The binder, a nanobody, covered a surface of D-aminoacyl-tRNA deacylase where strands and loops ran alongside a short helix. The patch mixed acidic side chains, hydrophobic ones and exposed backbone.

Target sequence: MKAVVTRVRSASVVVDDSVVGSIPDSDVGGLLVLIGVATGDTSATARAMAEKLARLRIFEGSTADGRPTEVSALDVDAPMLVVSQFTLMGDTSHGRRPSWSAAAKPAEAEPIFNACVEELRDRGLSVDTGVFGAYMAVESVNDGPFTVLVDIPSGDRS

Starting nanobody: QVQLVESGGGSVQAGGSLRLSCAASGYIYSINSVAWFRQAPGKGDERVAVILIKEGILNYADSVKGRFTISQDNAKNTVYLQMNSLKPEDTALYYCASKYISEGGKPTYNWGQGTQVTVSS

Backbone model:
Amino acid sequence: MKAVVTRVRSASVVVDDSVVGSIPDSDVGGLLVLIGVATGDTSATARAMAEKLARLRIFEGSTADGRPTEVSALDVDAPMLVVSQFTLMGDTSHGRRPSWSAAAKPAEAEPIFNACVEELRDRGLSVDTGVFGAYMAVESVNDGPFTVLVDIPSGDRS
Amino acid sequence: QVQLVESGGGSVQAGGSLRLSCAASGYIYSINSVAWFRQAPGKGDERVAVILIKEGILNYADSVKGRFTISQDNAKNTVYLQMNSLKPEDTALYYCASKYISEGGKPTYNWGQGTQVTVSS
């Protein structure tokens, strides 16, 4: 399972001219999370991804003596917008045409994607999503240069 | 089961200072964080400061950075909010909340009733 995690001031997913999920513009902002489900991913893979996403320390914090440090989305109750994007599993190592063979088919991917979202919600995060399998327009405003790749290998254990 | 009691609110002129206290009692052994919130008239709730109890790591809203300081006294089970250079815009009901996260479980929140802060120009 792969994720692209961006710290954003705001984000939205639009389907058929309607906003179906969002992170409203705020001082805290949130995380836009694009998720690709791989063949062989399990609910254990999804839970491991959710743990990583919840505790990823890329929000601003400080020590008691004023030194810069970082806190997680879980620490500051930052909202997430989590969007299925199978094309993250694209193999670009050969030729100019990406190979999608590492991506789980929609029927396998959707339950695993949903397990990741539910695990994040069970940890107390506010999580919006797109519509799985829909043609989505994703809009966002980056909050600085914080884009991080997370890779949880298939068959990885909790 | 955790009980939170705020104190230290009151009226002050702009540029003044106040110190709020959030005293915790009851089953407090597993509190992960304490946050200060405020609700101004006609506005939604705003989280102004957070302290991670075990790590002592702090977070502030941009609107209060450099003016407010969150701190803890673990011997007294109390979290403080030192508010300096107060502005009329800081007028609100201030309340604290504790967050507890069990192993693998959902977080549990406990809320205080709040203390009023009024800043006159």

All structures and binding effects here were computed, not measured, and should be read as predictions. Numbering runs sequentially along each chain and follows no antibody scheme. Each design was built on the best so far, called the working design, which at first was the starting nanobody.

Design 1 combined V50I and L52V in CDR2. Binder V50 had only grazed target D75, while L52 had rested against it. What the pair did, basically, was cut predicted binding sharply. The model could not place the variant reliably, so there were no new contacts to inspect, and the effects of the two mutations could not be separated.

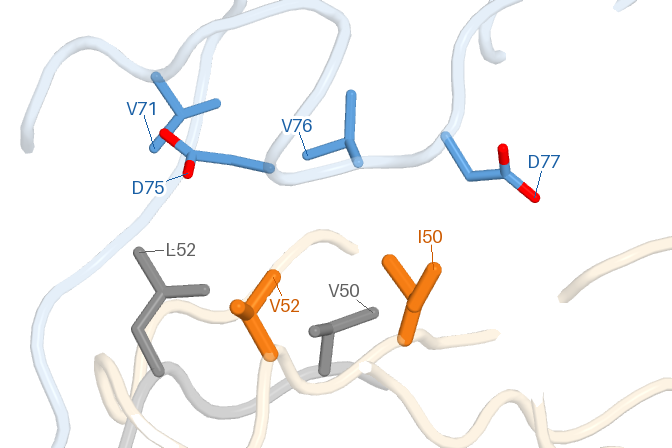
V50I and L52V, with old side chains in gray, new ones in orange, and target V71, D75, V76 and D77 in blue. Dashes in these pictures mark polar contacts in a single prediction; some don't hold up in repeat predictions, and the text doesn't count them.

Design 2 made G56F in CDR2, where the glycine had brushed target S62, T63 and A64. The mutation seemed to hurt predicted binding, and no dependable pose emerged. Glycine allows backbone angles that other residues resist, so phenylalanine may have distorted the loop.

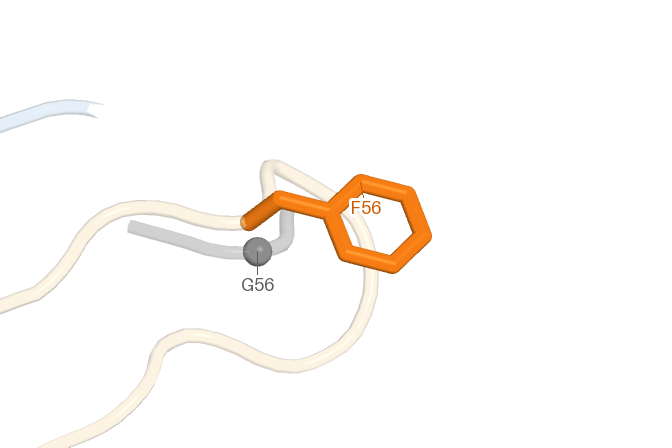
G56F, with no target residue near enough to be drawn.

Design 3 made N59G in CDR2. The asparagine had hydrogen-bonded to the backbone of target E60 and lain against target V76. N59G greatly weakened modelled binding and left the nanobody's placement uncertain. Glycine has no side chain to make either contact, which probably explained the loss.

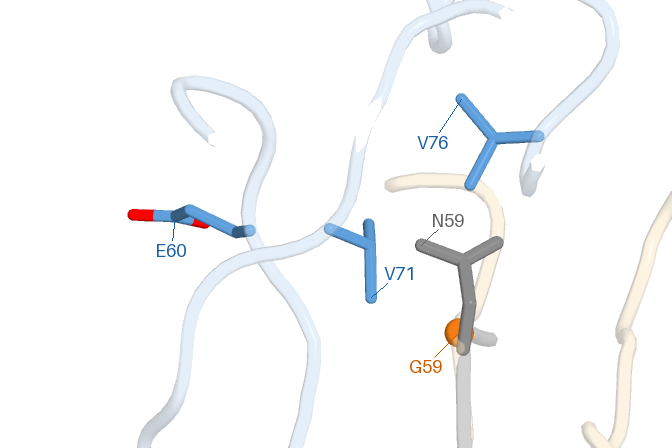
N59G with target E60, V71 and V76.

Design 4 paired L52V with L58I, both in CDR2. Binder L52 had leaned on target D75, and L58 had shared a backbone hydrogen bond with target S62. Predicted affinity was badly compromised, and the complex was too uncertain to read. Both new side chains branch next to the backbone, which may have disturbed the fit, but neither could be blamed alone.

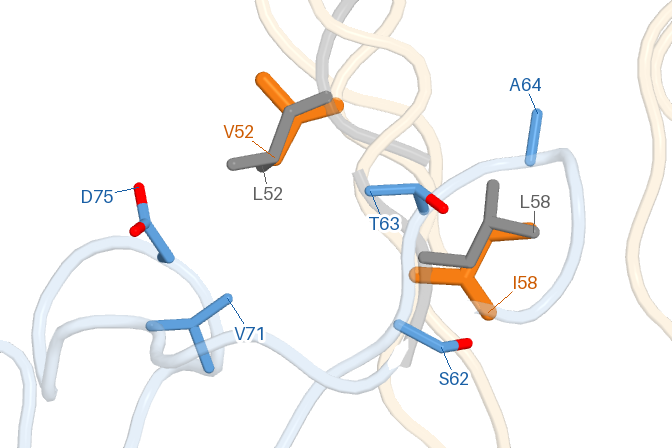
L52V and L58I with target S62, T63, A64, V71 and D75.

Design 5 combined V50K in CDR2 with P107N in CDR3. The valine had been just within reach of target D75, and the proline had sat against target R123 and G124. Between the working design and this variant, the better predicted binder was the working design, by far. With no trustworthy pose, contacts offered no explanation.

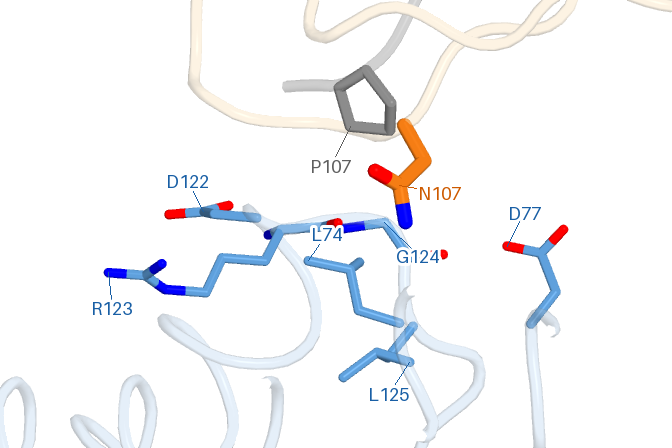
P107N, laid onto the earlier design's pose, with target L74, D77 and D122 to L125.

Design 6 made V50K alone, replacing the valine that had lightly touched target D75. This by itself reduced predicted binding severely and gave no reliable pose, so the previous loss did not require P107N. Lysine near aspartate can form a salt bridge, but this position may have lacked room for a long, charged side chain.

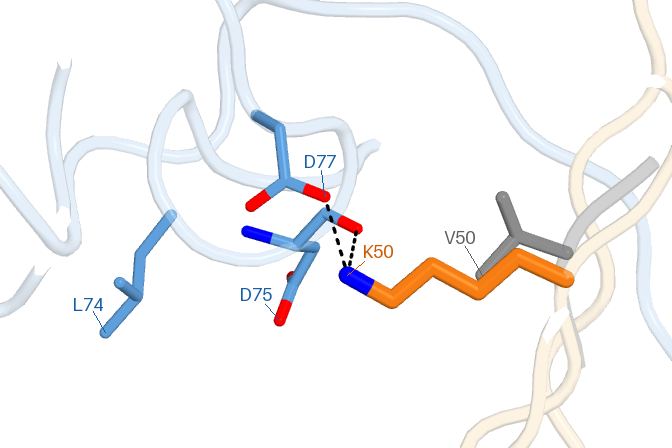
V50K with target L74, D75 and D77.

Design 7 made N32H in CDR1, where the asparagine had made no lasting contact with the target. The mutation appeared to help predicted binding and was carried into the working design. H32 hydrogen-bonded to target D75 and pressed against it. The larger imidazole ring probably brought a hydrogen-bond donor within reach of the aspartate.

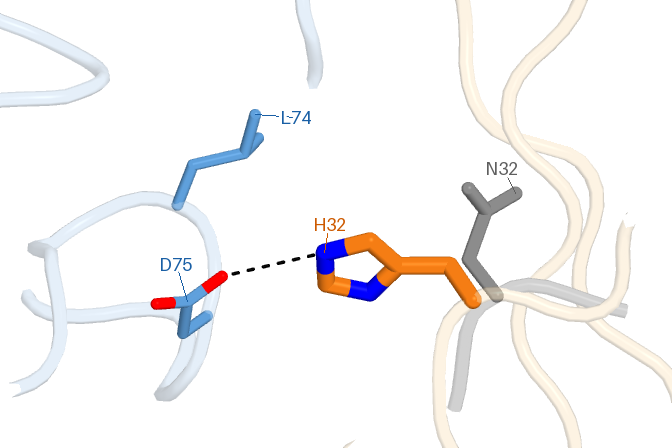
N32H with target L74 and D75.

Design 8 made L58F. In the working design, this leucine had bonded backbone to backbone with target S62 and also nestled against target T63. L58F weakened computed binding by a wide margin, and the model found no convincing placement. A rigid aromatic ring was perhaps the wrong shape to lie beside T63 while the backbones stayed paired.

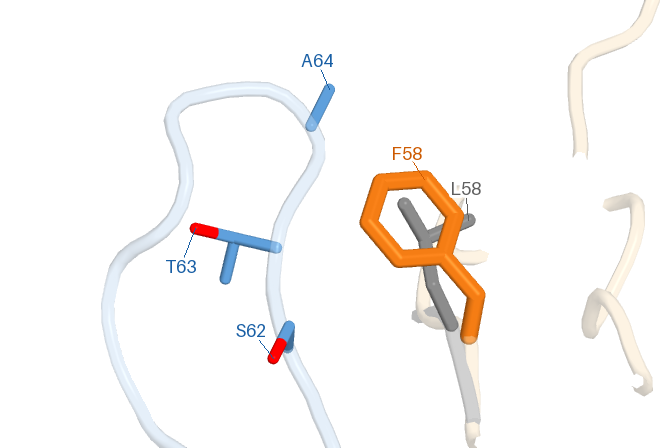
L58F with target S62, T63 and A64.

Design 9 made P107A, replacing the CDR3 proline that had rested on target R123 and G124. Predicted affinity improved, and P107A joined N32H in the working design. A107 formed a backbone hydrogen bond with the backbone of target R123. Alanine has an amide hydrogen and a flexibility that proline lacks, and either could have let the loop pair with the target.

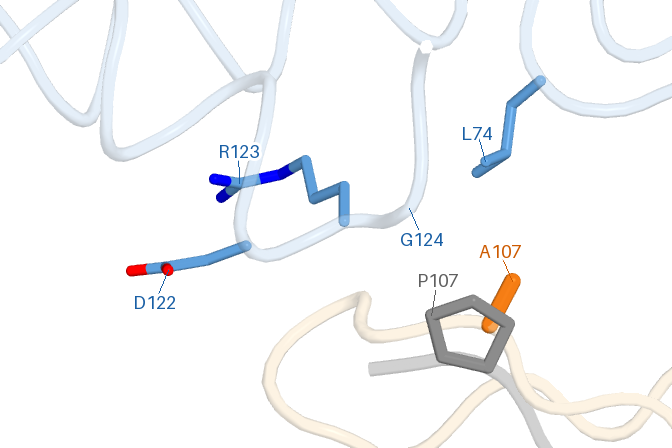
P107A with target L74, D122, R123 and G124.

Design 10 combined L58T in CDR2 with G104S in CDR3. The leucine had engaged the backbone of target S62 and lain against T63, while the glycine had skimmed target R47 and R123. Of the two molecules, the working design was predicted to bind better than the variant.

T58 kept the backbone bond but lost the packing with target T63, and S104 only grazed target R123. In the framework, binder S63 gained hydrogen bonding to target D27, while binder R47 lost a salt bridge to target D77. The missing leucine contact was a plausible cause, though this design did not isolate it.

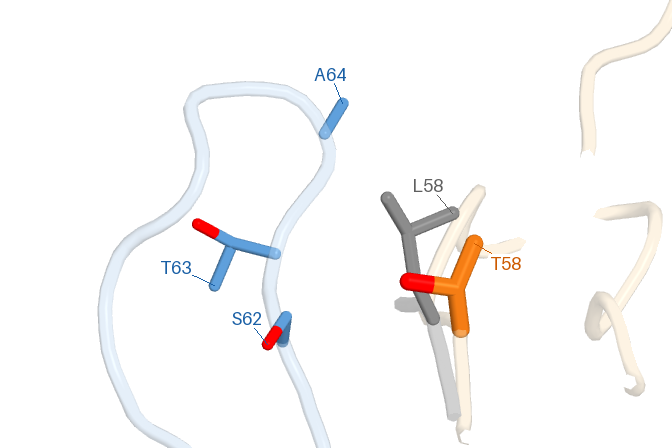
L58T with target S62, T63 and A64.

Design 11 made Y109R in CDR3, where the tyrosine had hydrogen-bonded to target D77. In essence, the mutation left predicted binding as it was, and it was not kept. R109 formed a salt bridge with D77, and binder A107 added a backbone bond to target D122 and packing against R123. Binder K65, however, lost its salt bridge to target E60, so gains and losses may have cancelled.

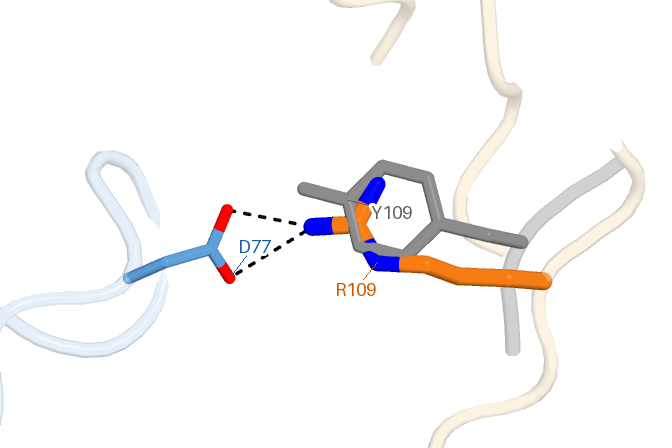
Y109R with target D77.

Design 12 paired S33T in CDR1 with L52V in CDR2. The serine had had no consistent partner on the target, and the leucine had rested on target D75. Together the mutations seemed to help predicted binding, and both entered the working design.

T33 and V52 each lay against target D75. Binder H32 now reached target L74, binder I57 reached target V71, and binder K99 hydrogen-bonded to the backbone of target R123. Binder E46 no longer sat near the like charge of target D27, although binder E55 lost its salt bridge to target R57. Adding bulk at one position while trimming the other may have seated the nanobody more snugly. Neither mutation could be credited alone, but L52V, part of two earlier losses, was evidently acceptable in this setting.

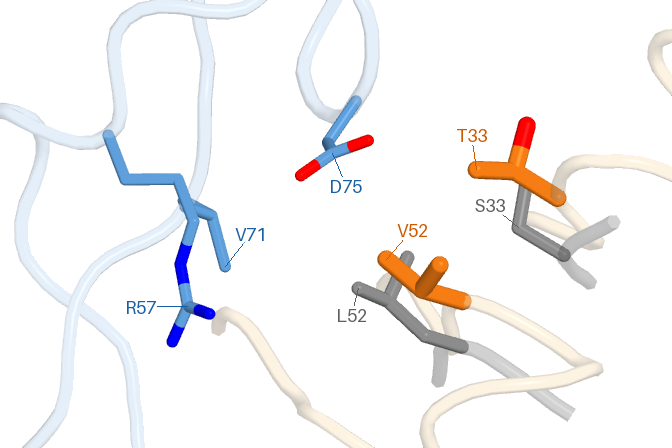
S33T and L52V with target R57, V71 and D75.

Design 13 made L58A, shortening the leucine that had touched target T63 and paired with the backbone of S62. L58A greatly weakened predicted binding. A58 retained the backbone bond but no longer packed against T63. Binder K99 and G104 lost their hydrogen bonds to target R123 and R47, respectively. Binder E46 was again near target D27, and binder E55 regained its bridge to target R57. The backbone bond alone was apparently insufficient, and leucine's shape may have steadied the wider interface.

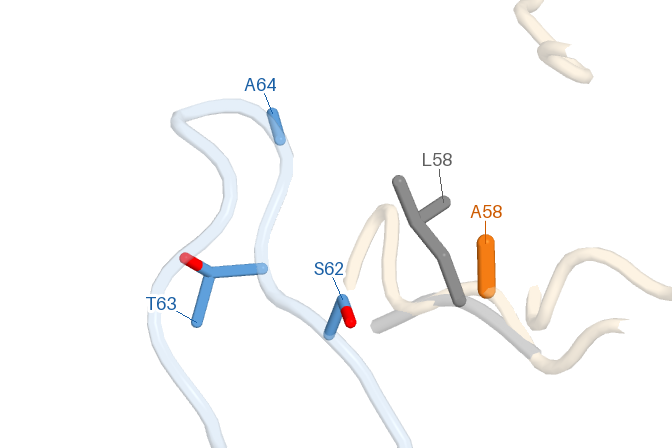
L58A with target S62, T63 and A64.

Design 14 made G104S alone. The backbone of this CDR3 glycine had hydrogen-bonded to target R47. Predicted affinity was essentially unaltered, and the working design kept glycine. S104 made the same backbone bond, suggesting that its small side chain mattered little. This pointed to L58T as the likelier problem in design 10, although the background had since changed.

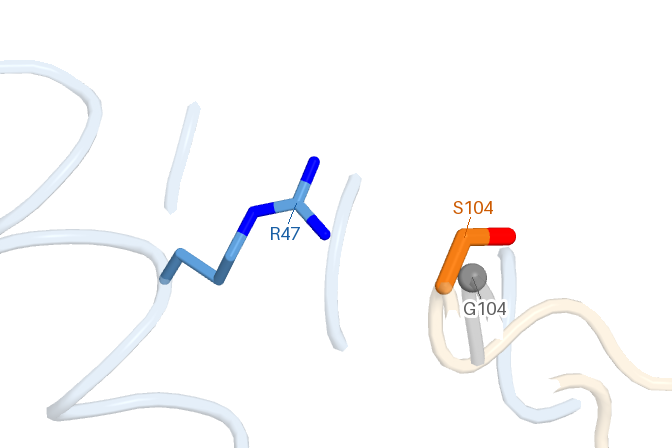
G104S with target R47.

Design 15 made N59G on the updated working design, where the asparagine had still bonded to the backbone of target E60 and touched V76. The comparison of predicted binding strongly favored the working design. The variant again could not be placed with confidence, so the contacts gained elsewhere apparently did not make up for this side chain.

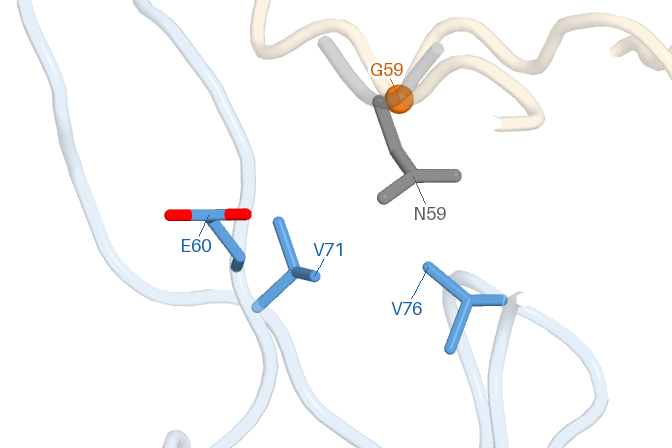
N59G with target E60, V71 and V76.

The best overall was design 12, which carried N32H, S33T, L52V and P107A. It was predicted to bind far better than the starting nanobody, and its interface was modelled with confidence.

Final sequence: QVQLVESGGGSVQAGGSLRLSCAASGYIYSIHTVAWFRQAPGKGDERVAVIVIKEGILNYADSVKGRFTISQDNAKNTVYLQMNSLKPEDTALYYCASKYISEGGKATYNWGQGTQVTVSS

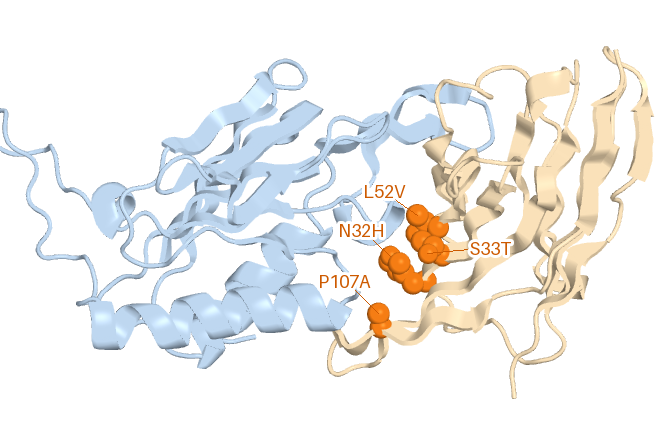
The whole final complex, with the target in pale blue, the binder in pale orange and side chains that differ from the start as orange spheres.

The predictions favored a close fit around target L74 to D77. Target D75 was best served by a hydrogen-bonding histidine at binder position 32, with compact threonine and valine together at 33 and 52. Binder I101 lay against target L74, binder R47 held target V76, and binder K99 and Y109 gave target D77 a positive charge and a hydrogen bond. Of these four, only Y109 was varied, and arginine did about as well.

Along target E60 to T63, the predictions favored asparagine at binder position 59, to bond with exposed backbone, and leucine at 58, to pack against T63. In CDR3, they preferred alanine over proline at 107, probably for backbone pairing with target D122 or R123, and accepted glycine or serine at 104. They argued against lysine at 50, phenylalanine at 56 and glycine at 59, and every design that replaced binder L58 fared worse.